Designing a minibinder for the chemotaxis protein CheW

How can a small protein hold on to a surface that mixes greasy side chains, charges and exposed backbone? Covering the greasy parts is favorable, but any polar group stripped of water needs a new partner. That is the problem posed by this site on CheW from Novosphingobium. Every structure here is computed, and every outcome comes from comparing predicted interfaces, with nothing measured.

The target, which may be one domain of the protein, is: MSRECIIFEVEGQSFALDIGTIREIRDWSPLTRVPGLPADVVGVTNDHGAILPVIDLSLRLGWNPIADSESHSIIIVQFDDHTCALVVEQIGDLVLIDEDALQPPPELGNSAAAGSALRFIEGLAPFREGMVQLLNIAALTEDCVMHRLHSA

The 68-residue starting binder is: RIDLSPNGRAQQRLLEGRVDDRELFLFVYLDEDGRPSVAVWDMRGQPADIDLDRVERYLERRYGVRFQ

Folding the sequences together gives this model.
């Protein structure tokens, strides 16, 4: 069974996100900053009247922030009741990932997992001449529950 | 040289390396105790059956990772 995903890069490493969770892809534009949000939430954006947090994916994964650039992209993701946005540097192709080839990431204890970027990885799969890291959208959008509650 | 916690937050690196004439994918991360660890796959994405001591030596020499 195959999963349809979009590929993008962060700090020279390839990541994948299930296309079924993607609502929209926009060109990057300057964001409105809001005090009091987590450090990896670099601003907010509007989506059909809702205010969405914008996550710097590089920061959330533990690397340096993504530089401002019109060549970068903003991905609006939706999973269950969670909607948020991600900033990424380079959008790649739409690809099919073989679910049977998906390998689980290394396991950590609950407390260590909470503080580790490993919790954002669902699995790893071969792709072309390399490996791609499939993002765990549920873990990645956990902060967006807070935004939805605020809107209600 | 690889820093697995550059901002005080654990992170992981997926690397490609050649160990014992085998091309491998090396997933380097910090374990529960904050120590470097590695998971290894072959180029087909299957778990590699390789002596992890050899992989750790490669990572120490190539990337400066310090294993215990």

Each design edits the best one so far, called the incumbent. At the outset, the binder has no reliably predicted position on the target.

Does R13Y/L30I help or hurt? The binder's Arg13 and Leu30 sit on its first and second strands, with no dependable contacts yet. The pair is predicted to hurt. The binder still cannot be placed, so no contact explains the loss, and the starting design stays.

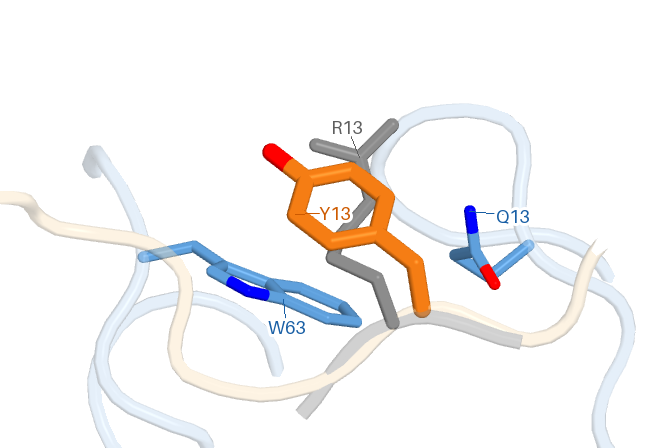
R13Y near target Gln13 and Trp63, with the old side chain gray, the new one orange and target residues blue. Throughout, dashed lines are the polar contacts of just the one model drawn; the text counts only contacts that most of the models share.

Is F27I, on the second strand, worth synthesizing for tighter binding? Phe27 likewise has no known partners. No, it is predicted to bind worse. Placement remains uncertain, leaving the cause open.

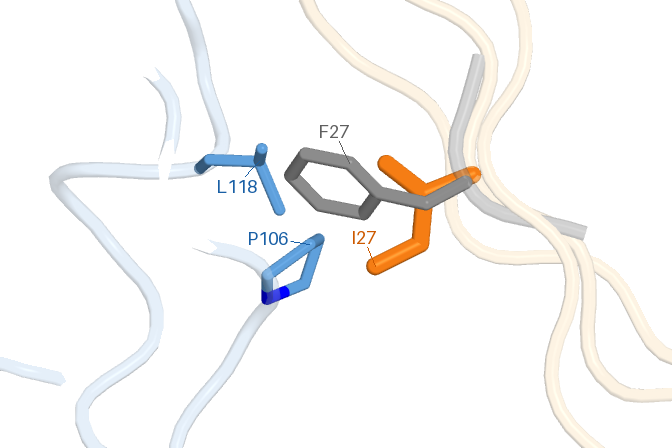
F27I near target Pro106 and Leu118, with the old binder laid onto the new pose.

Does Q11A favor binding or disfavor it? Gln11 lies in the loop before the first strand, its contacts also unknown. The prediction favors the edit by a large margin, and this design becomes the incumbent. The binder now docks convincingly, with Ala11 against the target's Gly62 and Trp63. A methyl group probably lets the loop approach more closely than glutamine allows.

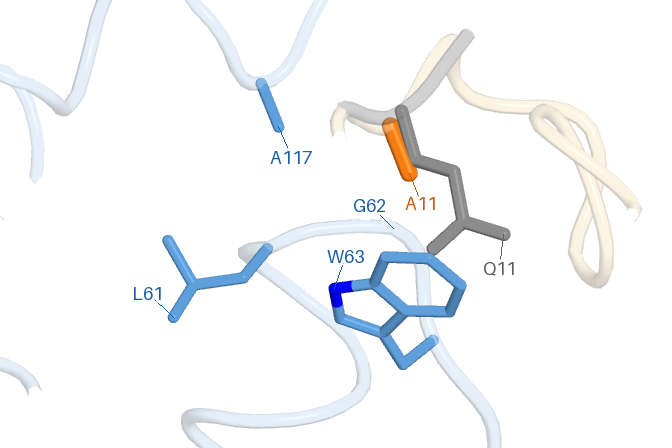
Q11A with target Leu61, Gly62, Trp63 and Ala117.

Will A10M/A11N help or hurt? In that loop, Ala10 touches target Ser116 and forms backbone hydrogen bonds with Gly115 and Ala117, while Ala11 meets Gly62 and Trp63. The pair is predicted to hurt badly. Reliable docking disappears. Larger side chains may crowd this close approach, though either edit could be responsible.

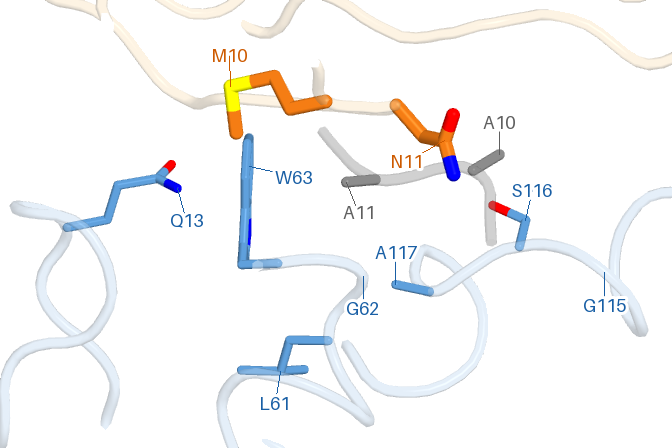
A10M/A11N laid onto the earlier pose, near target Gly62, Trp63 and Gly115 to Ala117.

Would E16R/Y29M be worth making? Glu16, on the first strand, only grazes target Glu129 and Gly130, while Tyr29, on the second, rests on Pro106 and Leu118. No, binding is expected to be much weaker. The binder loses its defined position. Removing a ring from a nonpolar patch is a plausible cause, but the charge reversal cannot be excluded.

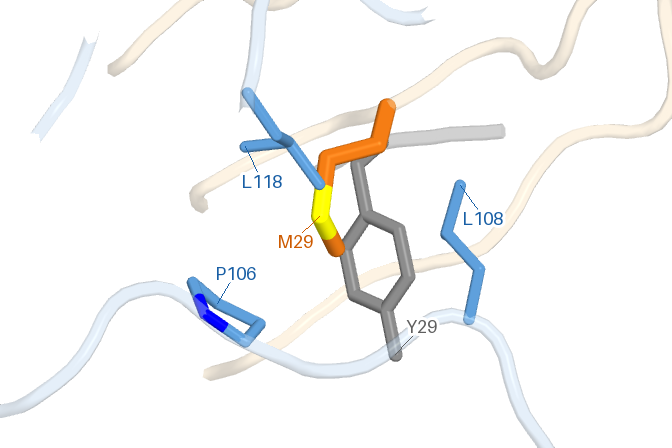
Y29M with target Pro106, Leu108 and Leu118.

Is binding favored or disfavored by Q12M/L14F? The loop's Gln12 touches target Ala117 and Leu118. Leu14, on the first strand, contacts Leu124 and Met131 and makes a backbone hydrogen bond to the target's Gln13. It is strongly disfavored in the prediction. No trustworthy complex emerges. A lost amide or an oversized ring could each be the reason.

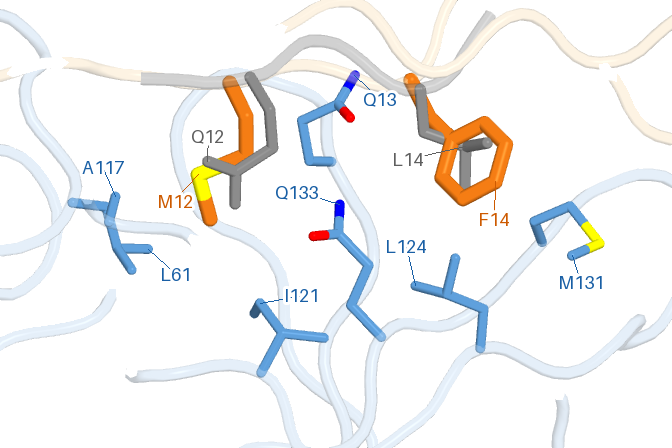
Q12M/L14F with target Gln13, Ala117, Leu124, Met131 and Gln133.

Does N7D help or hurt? Asn7, in the same loop, touches target Gly62 and hydrogen bonds to the backbone of Leu59 and Trp63. It is predicted to hurt severely. The docking becomes uncertain, although the side chain hardly changes shape. Aspartate probably fails because it adds a charge and cannot donate a hydrogen bond to a backbone carbonyl, as asparagine can.

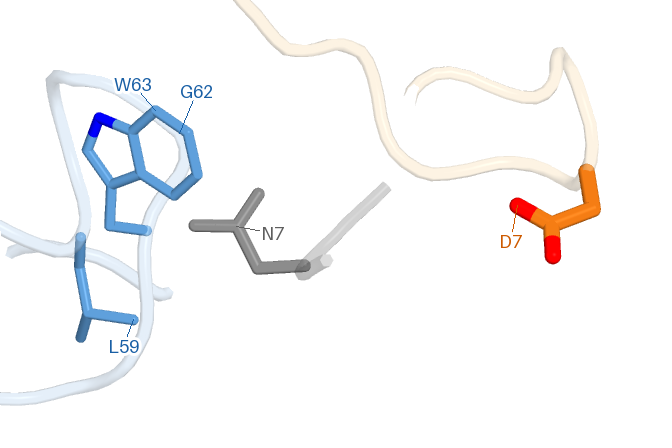
N7D laid onto the earlier pose, near target Leu59, Gly62 and Trp63.

Is W41Y worth synthesizing? Trp41, on the third strand, lies against target Gln103, Leu124 and Met131. Yes, it is predicted to bind better, and it becomes the incumbent. Tyr41 keeps the same partners, while the binder's Leu14 loses touch with Leu124. The smaller ring may fit more comfortably, but the contacts do not explain the gain.

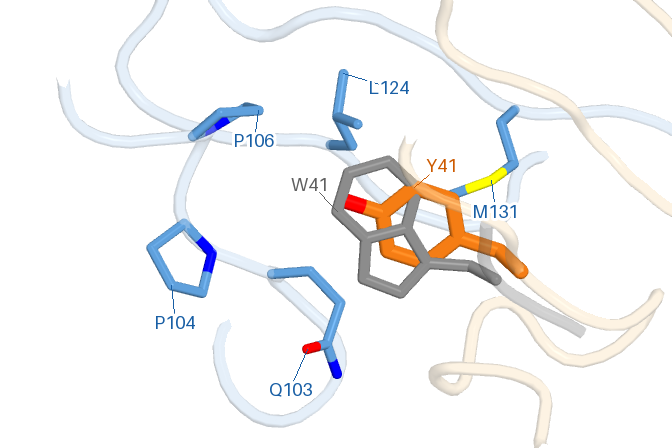
W41Y with target Gln103, Pro106, Leu124 and Met131.

Does E32A favor binding or disfavor it? Glu32, in a loop after the second strand, brushes target Glu107, Leu108, Gly109 and Ala112. Neither, it seems: predicted binding is about the same, so the incumbent stays. Ala32 just reaches Leu108 and Ala112. Such a peripheral side chain probably contributes little.

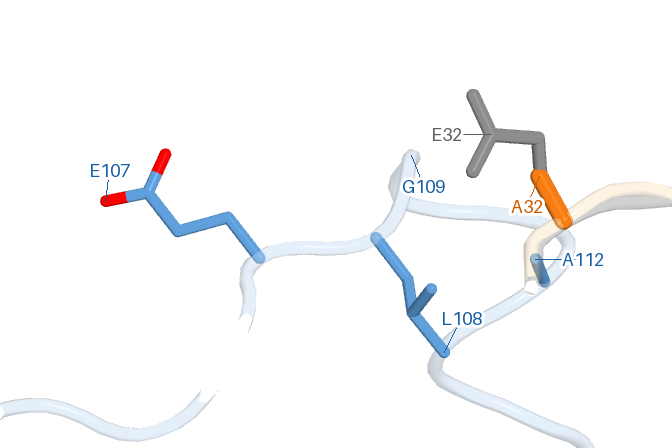
E32A with target Glu107, Leu108, Gly109 and Ala112.

Will F25N/F27L help or hurt? Both rings are on the second strand, Phe25 against target Gly130 and Met131, and Phe27 against Pro106, Leu118 and Leu124. The pair is predicted to help, and both edits are carried forward. Asn25 keeps its partners, and Leu27 retains Pro106 and Leu124. Elsewhere, the binder's Gln12 gains a hydrogen bond to target Gln133, while Tyr41 leaves Leu124. Less bulk may let the sheet settle differently, but neither edit can be credited alone.

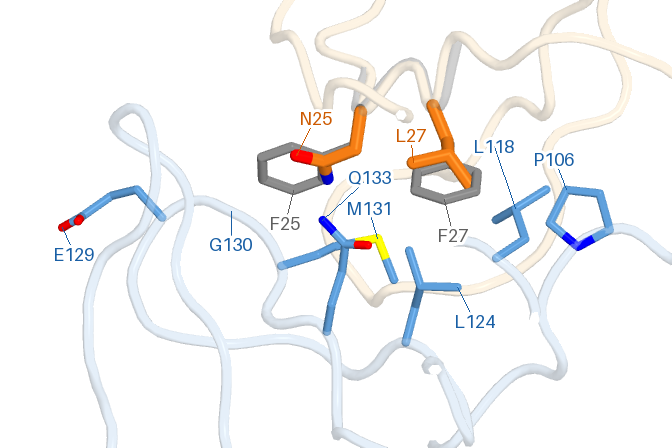
F25N/F27L with target Pro106, Leu124, Gly130, Met131 and Gln133.

Does E16L/Y41M merit synthesis? Glu16 skims target Glu129 and Gly130, and Tyr41 contacts Gln103 and Met131. No, it is expected to bind far worse. The binder can no longer be placed with confidence. Position 41 may need a ring, though the loss of Glu16 could matter just as much.

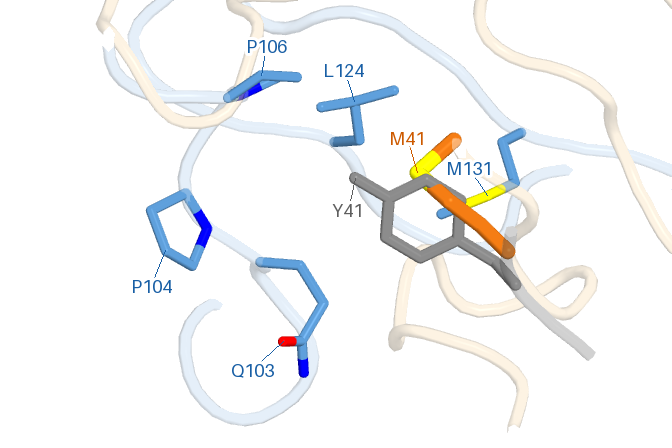
Y41M laid onto the earlier pose, near target Gln103, Leu124 and Met131.

Does A11L favor binding or disfavor it? Ala11 sits against target Gly62 and Trp63. The edit heavily disfavors predicted binding. Leu11 reaches the same residues, but the binder shifts: its Asn7 loses Gly62 and the hydrogen bond to Leu59, and its Arg9 loses Ser116. Even beside a tryptophan, extra nonpolar bulk seems to pry the loop away.

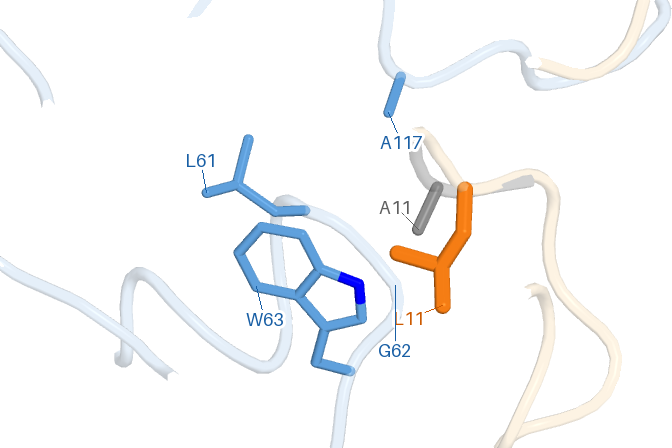
A11L with target Leu61, Gly62, Trp63 and Ala117.

Does L27A help or hurt? Leu27 covers target Pro106 and Leu124. It is predicted to hurt a great deal. Ala27 scarcely reaches Leu124. Some new contacts form nearby, but the binder's Gln12 loses Ala117 and its hydrogen bond to the Leu118 backbone, and its Arg13 loses one to the Glu11 backbone. Alanine probably leaves this patch underfilled, unsettling the neighbors.

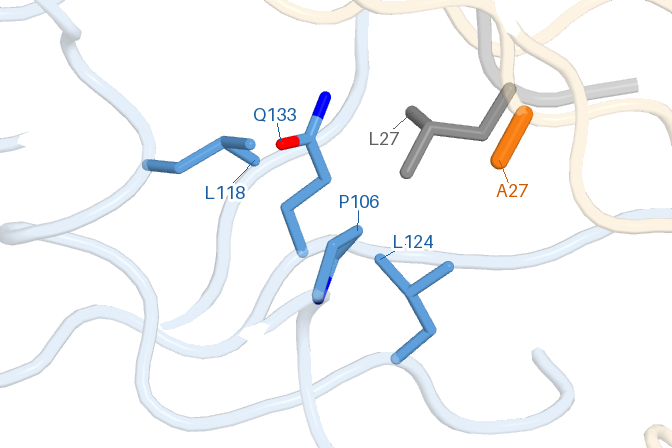
L27A with target Pro106, Leu118, Leu124 and Gln133.

Is Q12L worth making for tighter binding? Gln12 touches target Ala117 and Leu118 and hydrogen bonds to Gln133 and the Leu118 backbone, while its own backbone bonds to Gln13. No, it is predicted to bind worse. Leu12 keeps the Gln13 bond and the packing, and adds Ile121, but the other hydrogen bonds go, as does the contact between binder Arg9 and Ala117. The extra nonpolar contact apparently cannot repay the loss of the amide.

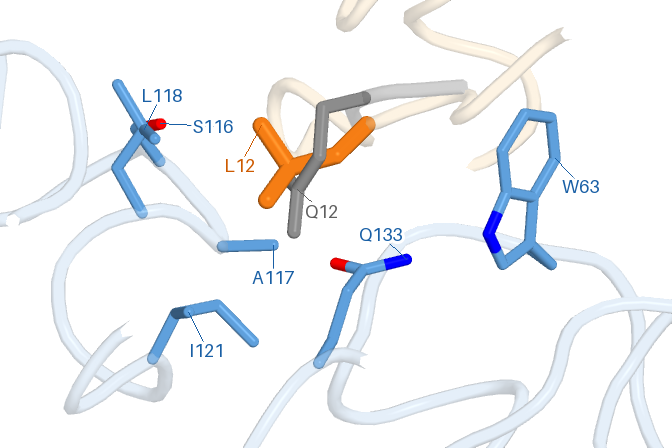
Q12L with target Ala117, Leu118, Ile121 and Gln133.

Is binding favored or disfavored by R13D? Arg13 forms a salt bridge with target Glu11, hydrogen bonds to its backbone, and lies along Gln13 and Trp63. It is sharply disfavored in the prediction. No dependable docking remains. A short acid likely repels Glu11 and gives up the packing as well.

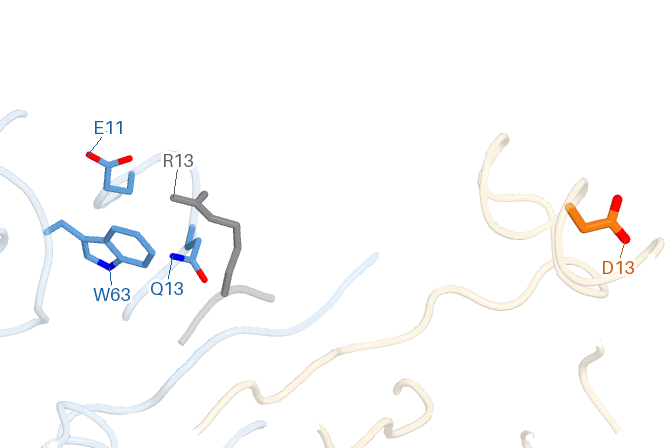
R13D laid onto the earlier pose, near target Glu11, Gln13 and Trp63.

Will A11P, at the contact with target Gly62 and Trp63, help or hurt? It is predicted to hurt. Pro11 keeps both partners, but the binder's Pro6 loses them. Asn7 also loses its hydrogen bond to the Leu59 backbone, although Arg9 gains one there. Proline is compact, yet its rigid ring probably reshapes the loop.

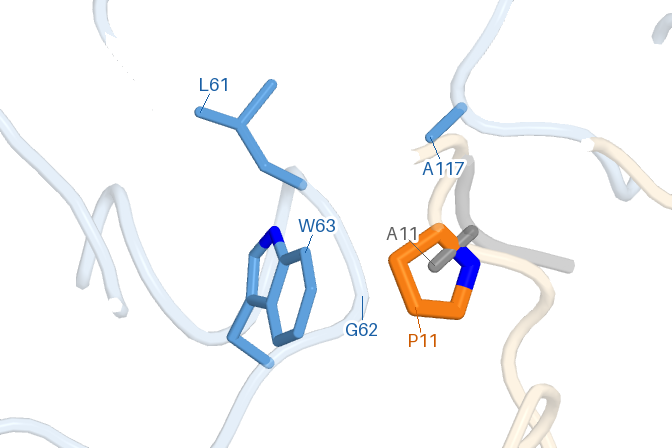
A11P with target Leu61, Gly62, Trp63 and Ala117.

Would A11D, replacing that same methyl beside Gly62 and Trp63, be worth synthesizing? No, much weaker binding is expected. Asp11 instead touches target Ala117 and hydrogen bonds to its backbone. The binder's Ala10 picks up Trp63, but Pro6 loses Gly62 and Trp63, and Asn7 loses its bond to Leu59. A larger, charged group seems to force the loop to rearrange.

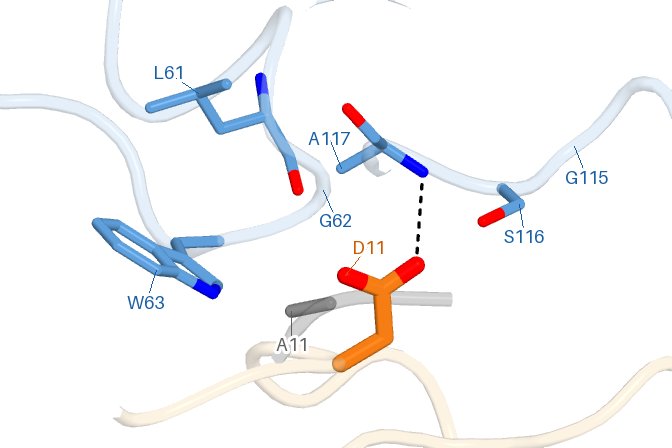
A11D with target Gly62, Trp63, Ser116 and Ala117.

Does R9E favor binding or disfavor it? The loop's Arg9 forms a salt bridge with target Asp40 and touches Gly62, Ser116, Ala117 and Phe120. It also hydrogen bonds to the backbone of Arg60, close to that residue's like charge. The edit greatly disfavors predicted binding. Glu9 only grazes Gly62. The binder's Ala39 gains Pro106, but Asn7 loses Leu59 and Gly62, and Ala10 loses its bond to Gly115. Arginine's reach and pairing with Asp40 evidently outweigh any repulsion from Arg60.

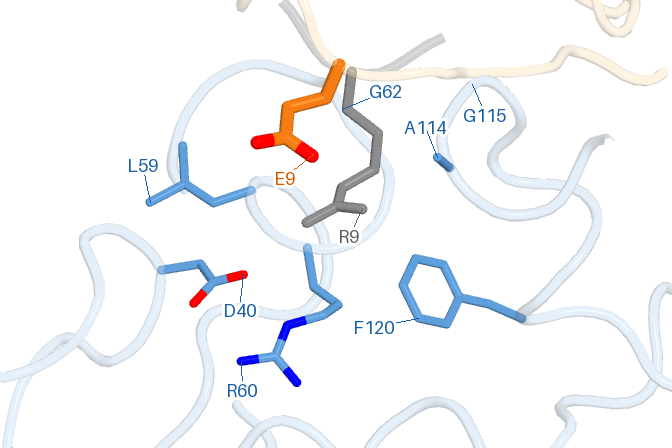
R9E with target Asp40, Arg60, Gly62 and Phe120.

Does R13F help or hurt? Arg13 pairs with target Glu11 and lies along Gln13 and Trp63. It is predicted to hurt. Phe13 keeps the packing but has no bonds to Glu11. The binder's Leu14 and Tyr41 gain nonpolar contacts, while Arg9 loses its salt bridge to Asp40. A ring seems to replace only the nonpolar part of arginine's role.

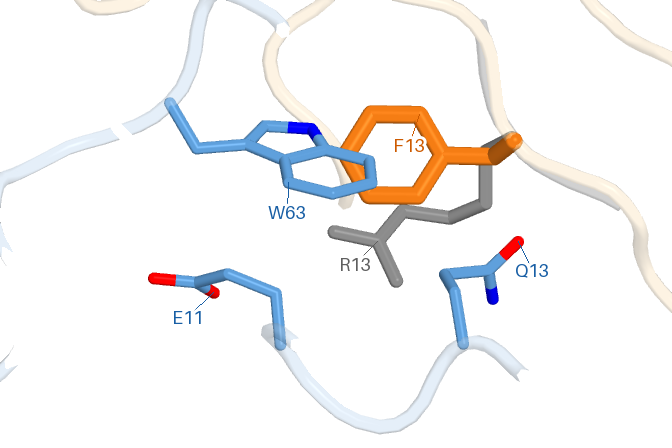
R13F with target Glu11, Gln13 and Trp63.

The best design overall carries Q11A, W41Y and F25N/F27L. It docks confidently and is predicted to bind far better than the start.

Its sequence is: RIDLSPNGRAAQRLLEGRVDDRELNLLVYLDEDGRPSVAVYDMRGQPADIDLDRVERYLERRYGVRFQ

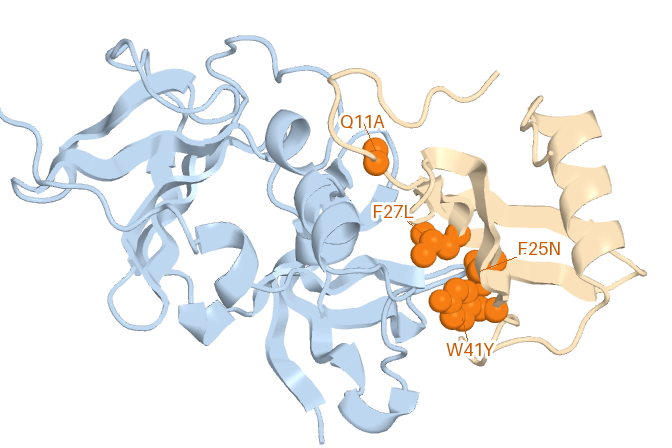
The final complex, with the target pale blue, the binder pale orange and side chains that differ from the start as orange spheres.

What does this target want from a binder? The predictions favor a close-fitting loop that meets the target's backbone and acids. Position 11 does best as alanine against Gly62 and Trp63, and Ala10 lies backbone to backbone with Gly115 and Ala117. Positions 7 and 12 favor amides that can hydrogen bond, asparagine and glutamine respectively. Positions 9 and 13 favor arginines, facing target Asp40 and Glu11.

Alongside the loop, the binder's strands cover the nonpolar patch of Pro106, Leu118, Leu124 and Met131. Tyrosine is preferred to tryptophan at 41, and leucine to alanine at 27, with Leu27 and Asn25 favored together over the original phenylalanines. Leu14 and Tyr29 also lie here, though they are never edited alone. Position 32 appears tolerant.

The predictions argue against bulk or proline at 11, acids at 7, 9, 11 or 13, too little side chain at 27, and trading the polar bonds at 12 or 13 for nonpolar contact alone.